# Side-chain swaps in a minibinder against a Xanthomonadales tautomerase

The starting design is an 82-residue minibinder that lays a β-sheet across a largely helical surface of its target, a tautomerase enzyme from Xanthomonadales.

Target sequence: MPFTRVAIPAGTPQMQKASIARAVHAAMVATIAIPEDDFFQLLSEYQPGDFHFDRSFLGHLRSDQMVVVQITLRRGRSDAMKRNLYENITLHLGRAADIRPEDVFIYLVENDFSDWSVGGGRMSMEIQMQAGSNVRAA

Starting binder sequence: DDEEIEIDADELDEDEIIEVAEELIERFPDEPFIYHKAKLKDGSYGEFYIFKNDDAYIVTYYKFNPDDNNISFESRSFRISV

All structures and binding outcomes described here are computed, and none has been measured.

On strand 2 of the binder, F33 meets target L91 and H92, while Y35 meets R95 and A96. Strand 3 supplies E47, which forms a salt bridge with target R22, along with Y49 and F51, which cover alanine-rich helix surface. Strand 4 presents I58, T60, Y62 and F64 along the target helix running from M15 to A30. Binder loop residues P66 and I71 touch target M15 and A18, respectively. On strand 5, F73 rests against target R22, and S75 and S77 reach target E36.

Each candidate is built from and compared with the template, meaning the best design so far.

## 1. I58→S

The I58→S candidate is probably indistinguishable from the template in binding. Isoleucine on strand 4 rests against target A30, and the smaller, polar serine still reaches it. Elsewhere, binder S77 gains a hydrogen bond to target E36, while F64 loses target M15. A large hydrophobic side chain appears dispensable here, but the template stays as it is.

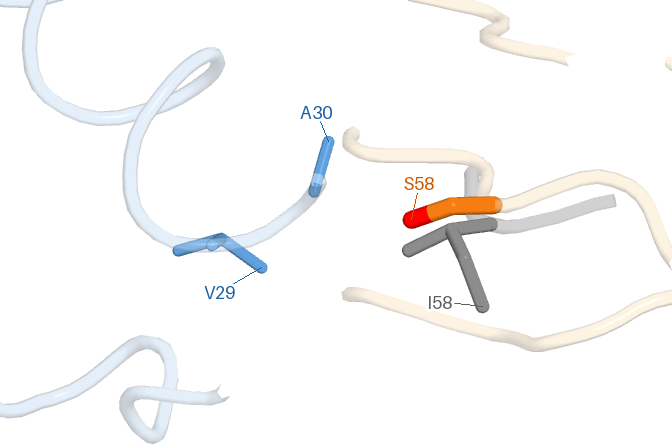
I58→S near target V29 and A30, with the old side chain in gray, the new one in orange and target residues in blue. The close-ups each come from a single predicted structure, whose polar contacts are dashed; the discussion ignores those that don't recur across predictions.

## 2. Y49→R

With Y49→R, predicted binding gets far worse. The strand 3 tyrosine spans two target helices, touching A23 and A26 on one and H92 and A96 on the other. The arginine candidate cannot be placed reliably, so its contacts are unknown. A flexible, charged chain is plausibly a poor substitute for a ring over these alanines, especially near the positive target R22. The swap is dropped.

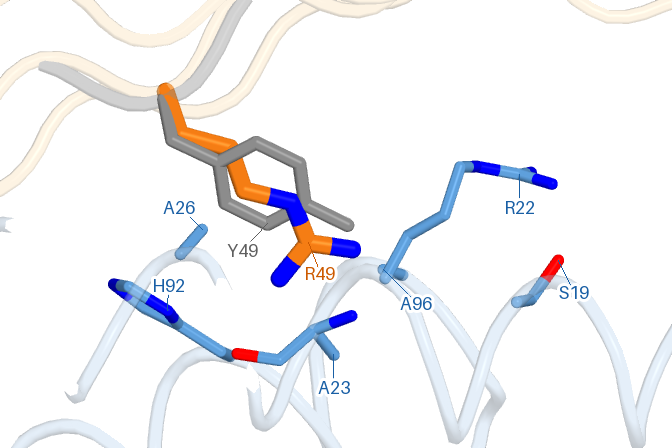
Y49→R laid onto the template's pose, with target R22, A23, A26, H92 and A96.

## 3. E47→Y, Y49→R and F73→M

If the binder receives E47→Y, Y49→R and F73→M, it is expected to bind far less strongly. No dependable binding arrangement emerges. The swaps remove the acid that pairs with target R22 and the strand 5 ring that leans on it. Because Y49→R alone produces a similar setback, little can be learned about the other two, and none is kept.

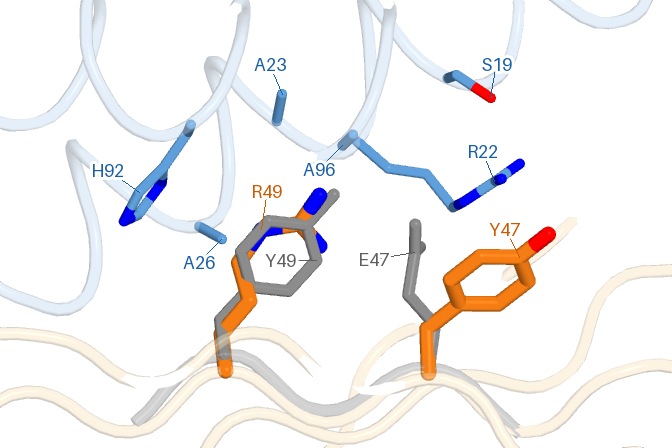
Y49→R and E47→Y laid onto the template's pose, with target R22, A23, A26 and H92.

## 4. Y49→G, F64→A and F73→K

Against the target, the candidate with Y49→G, F64→A and F73→K is predicted to perform far worse than the template. Its placement is uncertain. Glycine removes the ring between the helices, alanine shortens a side chain that covers target M15 and R22, and lysine adds positive charge where F73 meets R22. Lost aromatic surface and charge repulsion could both contribute. The template is retained.

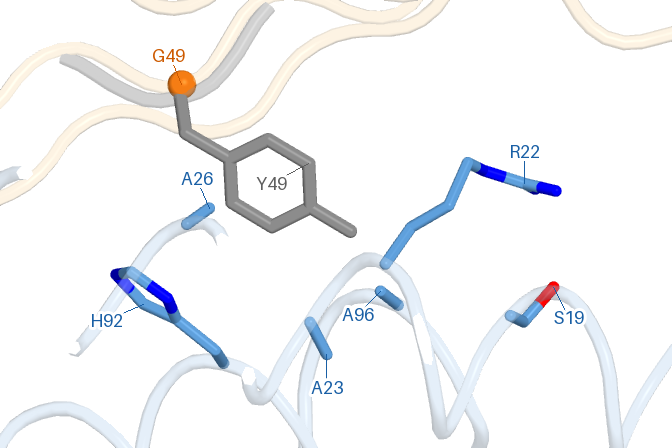
Y49→G laid onto the template's pose, with target A23, A26, H92 and A96.

## 5. Y49→W, F51→Q and R76→F

Together, Y49→W, F51→Q and R76→F yield a binder modelled to grip about as firmly as the template. Tryptophan reaches the same target residues as tyrosine, suggesting that another large aromatic suits the site. Glutamine keeps F51's contact with target A30 and replaces its packing against N88 with a hydrogen bond. Position 76 only grazes target E36 with either side chain.

Small gains and losses surround the swaps: binder Y62 picks up target F39, for example, while F73 loses R22. The candidate is not adopted.

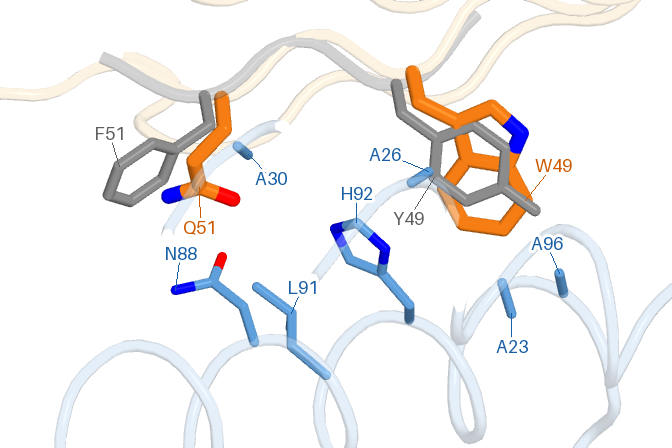
Y49→W and F51→Q with target A23, A26, A30, N88, H92 and A96.

## 6. Y49→H, F51→Y and Y62→H

The combination of Y49→H, F51→Y and Y62→H is probably a looser binder than the template. Y51 preserves the contacts with target A30 and N88, but the smaller ring of H49 loses A23 and A96. On strand 4, Y62 lies against target R22, H25 and A26, hydrogen bonding to H25 and to the backbone of R22 and A26. Histidine keeps only the packing against R22. The two histidines are the likely cause, although neither is tested alone. All three swaps are dropped.

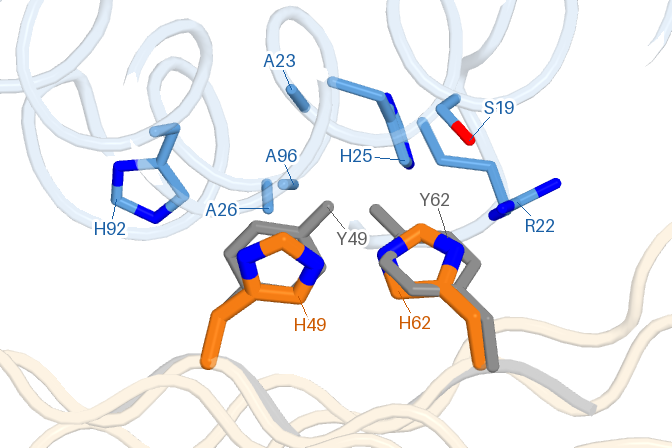
Y49→H and Y62→H with target R22, A23, H25, A26, H92 and A96.

## 7. F33→Y, E47→T and I58→L

For F33→Y, E47→T and I58→L, computed binding gets far worse, and the binder finds no trustworthy position. Tyrosine adds a hydroxyl to the ring beside target L91 and H92, while leucine changes the branching next to A30. Threonine cannot maintain the salt bridge to target R22. That loss is a reasonable suspect, but the grouped swaps leave the cause open. The template stands.

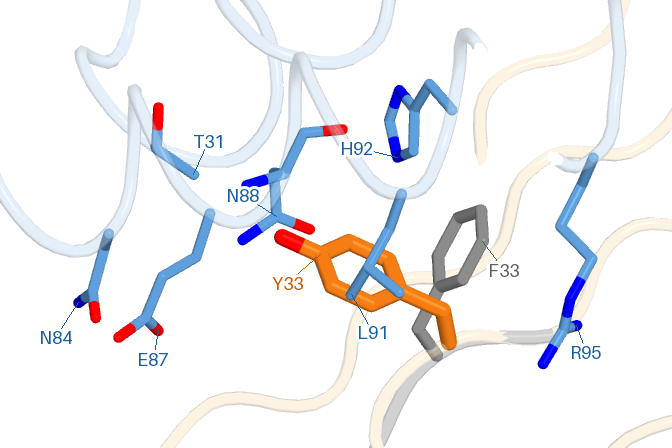
F33→Y laid onto the template's pose, with target N88, L91, H92 and R95.

## 8. Y35→L

If edited by Y35→L, the binder is expected to bind about as strongly as before. Leucine touches target R95 and A96 just as tyrosine does, so nonpolar bulk seems sufficient at this strand 2 position. Binder F33, Y49 and Y62 extend to target R95, R22 and F39, respectively, without evident benefit. Y35 stays in the template.

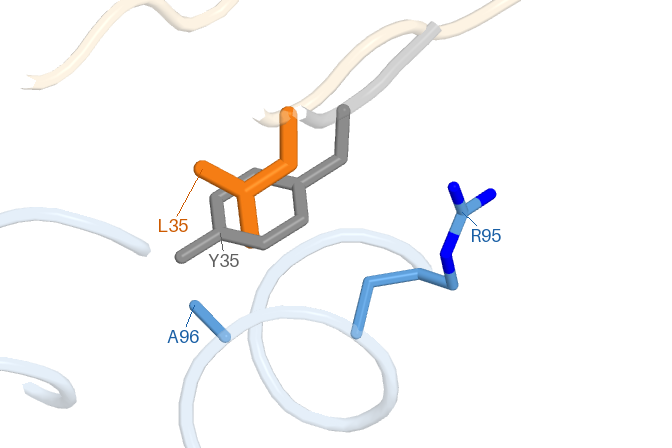
Y35→L with target R95 and A96.

## 9. F64→T, N69→H and R76→N

The candidate carrying F64→T, N69→H and R76→N performs worse than the template in the prediction. Threonine retains target R22 but loses M15. In the loop, N69 only brushes target Q14, whereas histidine settles against M15. Position 76 remains marginal to E36. Losing the F64 ring may matter, but its M15 contact also disappears in candidates 1 and 5 without a net penalty, so the contacts do not fully explain the result. These swaps are set aside.

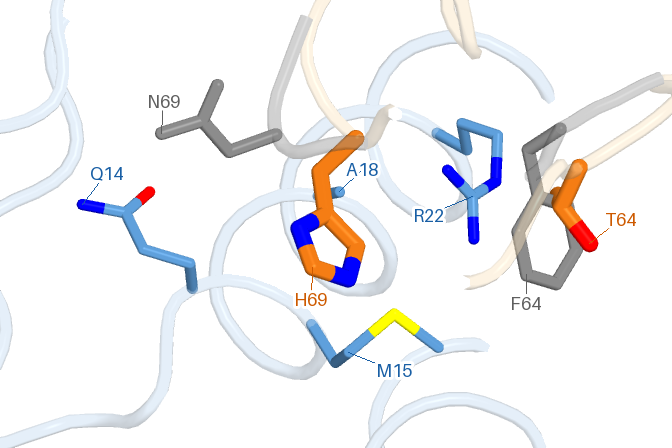
F64→T and N69→H with target Q14, M15, A18 and R22.

## 10. Y35→E, E47→K and I58→D

Introducing Y35→E, E47→K and I58→D yields a binder predicted to grip far less firmly, with no well-defined placement. Lysine turns the partner of target R22 into a like charge. The new acids occupy positions that face target A96 and A30, where shedding water would be costly, although target R95 might offset this for E35. Any of these effects could contribute, and the template is unchanged.

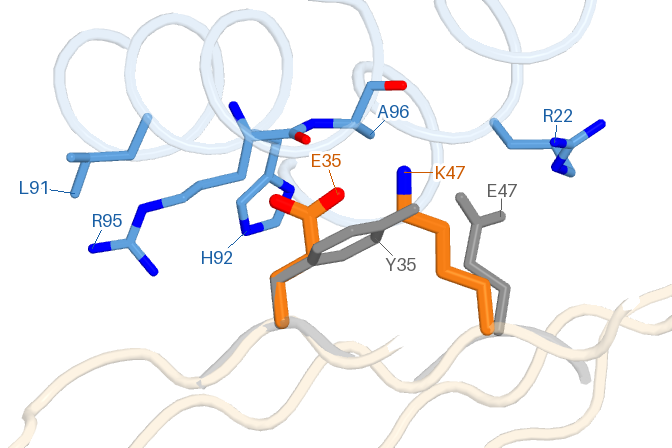
Y35→E and E47→K laid onto the template's pose, with target R22, R95 and A96.

## 11. Y62→K, I71→R and F73→Y

The Y62→K, I71→R and F73→Y candidate is probably far looser than the template. The modelled complex is too uncertain to assign contacts. Lysine removes the hydrogen-bonding tyrosine, arginine replaces a hydrophobic contact with target A18, and F73 gains a hydroxyl. Adding positive charge around target R22 while giving up Y62 is a plausible explanation. None of the swaps is carried forward.

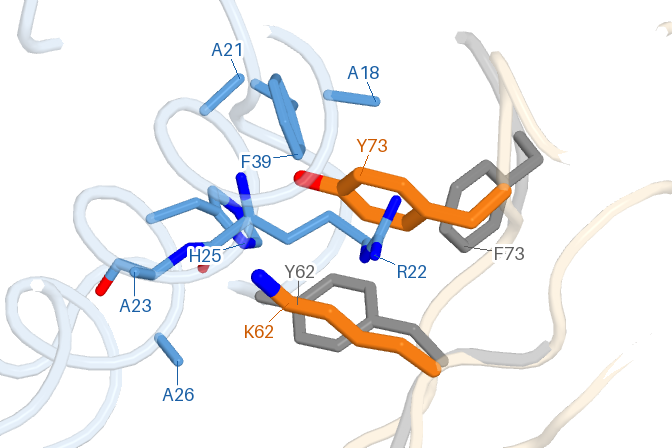
Y62→K and F73→Y laid onto the template's pose, with target R22, H25, A26 and F39.

## 12. P66→V

With P66→V, predicted binding stays about where it was. Proline and valine both offer a compact nonpolar surface to target M15, and no other contact changes. The loop apparently does not depend on proline's backbone constraint. The template keeps P66.

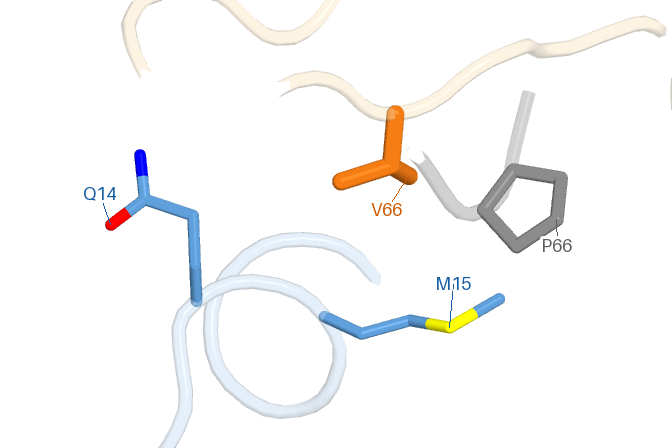
P66→V with target Q14 and M15.

## 13. N70→G

If the binder takes N70→G, it is expected to bind more strongly. The loop asparagine has no consistent target contact, whereas glycine makes a hydrogen bond through its backbone to target R22. Glycine allows backbone angles that other residues disfavor, which may let the loop turn toward the arginine.

Elsewhere, binder I71 leaves target A18, F33 gains R95, and S77 trades packing against E36 for a hydrogen bond. This candidate becomes the template.

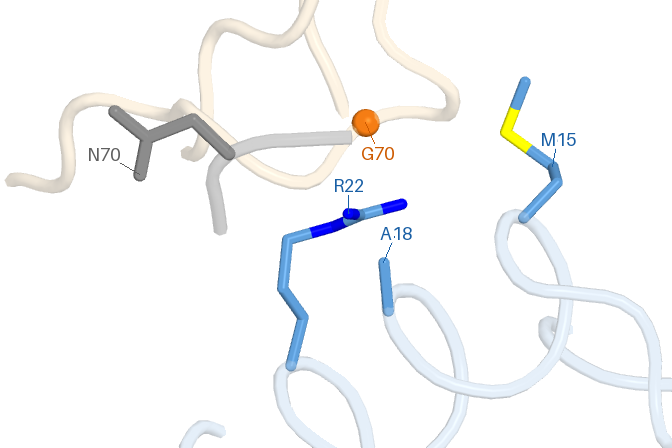
N70→G with target M15, A18 and R22, the earlier binder laid onto the new pose.

## 14. D1→S, F33→L and Y35→F

Against the target, the D1→S, F33→L and Y35→F candidate is predicted to perform on par with the new template. The terminal aspartate has no lasting contact, and serine only skims target R95. L33 preserves the contacts with target L91, H92 and R95 and adds a backbone hydrogen bond to R95. F35 still meets R95 and A96, again suggesting that the tyrosine hydroxyl is unnecessary. The template keeps N70→G alone.

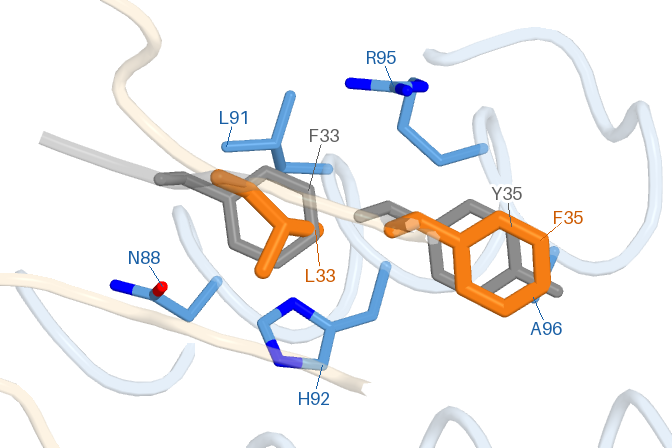
F33→L and Y35→F with target L91, H92, R95 and A96.

## 15. D1→S

On its own, D1→S yields a binder modelled to hold the target about as firmly as the template. Neither residue engages the target consistently, so this terminal charge appears to matter little. D1 is retained.

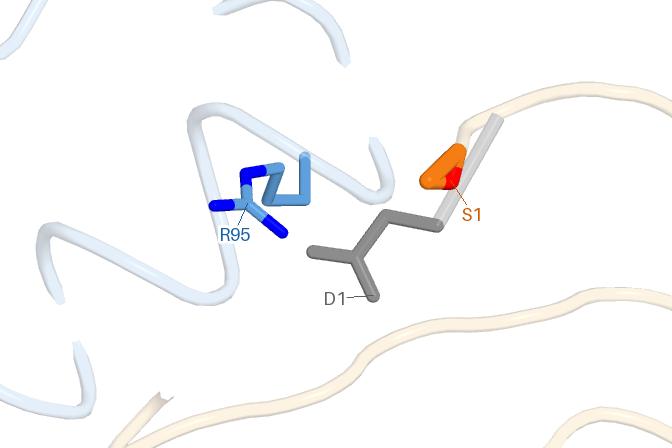
D1→S with target R95.

## 16. F51→L, N69→G and S77→A

The candidate with F51→L, N69→G and S77→A is probably tighter than the template. Leucine maintains the contacts with target A30 and N88 using a smaller side chain. In this template N69 rests against target Q14 and M15, while glycine only lightly touches these and A18. Alanine exchanges serine's hydrogen bond to target E36 for simple packing.

The contacts do not explain the gain. A closer fit or a more relaxed loop beside G70 is possible, but no swap can be credited individually. All three are adopted.

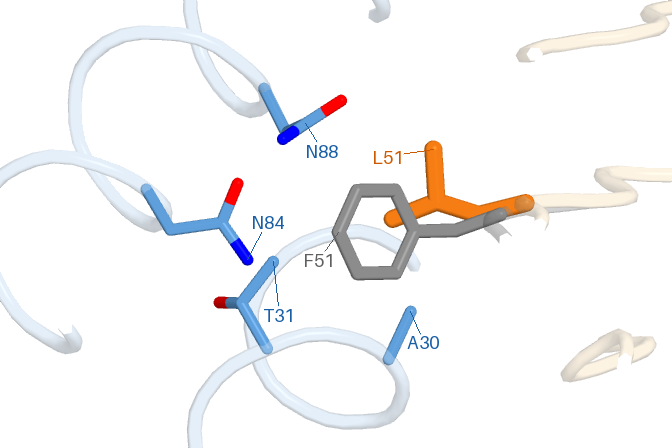
F51→L with target A30, T31, N84 and N88.

## The resulting design and what the target favors

Candidate 16 is the best design overall, carrying F51→L, N69→G, N70→G and S77→A. Its modelled interface is confident, and it is predicted to bind far better than the starting design.

Final binder sequence: DDEEIEIDADELDEDEIIEVAEELIERFPDEPFIYHKAKLKDGSYGEFYILKNDDAYIVTYYKFNPDDGGISFESRAFRISV

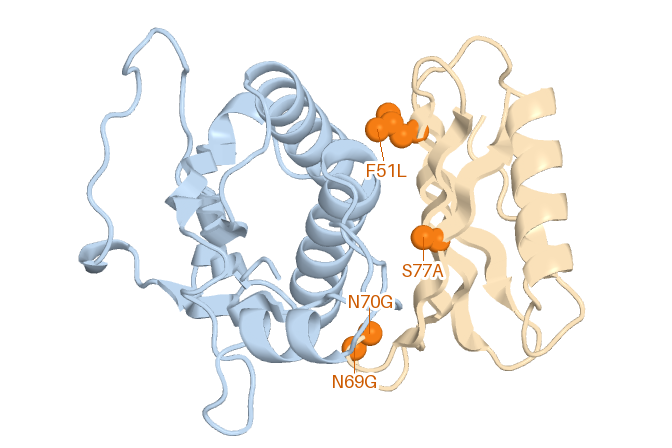
The whole final complex, with the target in pale blue, the binder in pale orange and side chains that differ from the start as orange spheres.

The predictions favor a large aromatic at binder position 49, tyrosine or tryptophan, spanning target A23, A26, H92 and A96. They also favor keeping the residues around target R22: the acidic E47, the hydrogen-bonding Y62, and the rings of F64 and F73. Evidence for these four comes only from grouped swaps. Glycine at 70 is the one change that helps in isolation, apparently by offering the loop backbone to R22.

The edges are more permissive. Phenylalanine or leucine serves at 33, an aromatic or leucine at 35, isoleucine or serine at 58, and proline or valine at 66. Leucine at 51, glycine at 69 and alanine at 77 are favored as a set.

The predictions most clearly disfavor arginine at 49. With less certainty, they also argue against smaller side chains at 49, 62 and 64, losing the acid at 47, adding positive charge near target R22, and placing acids against the target's alanine-rich surface.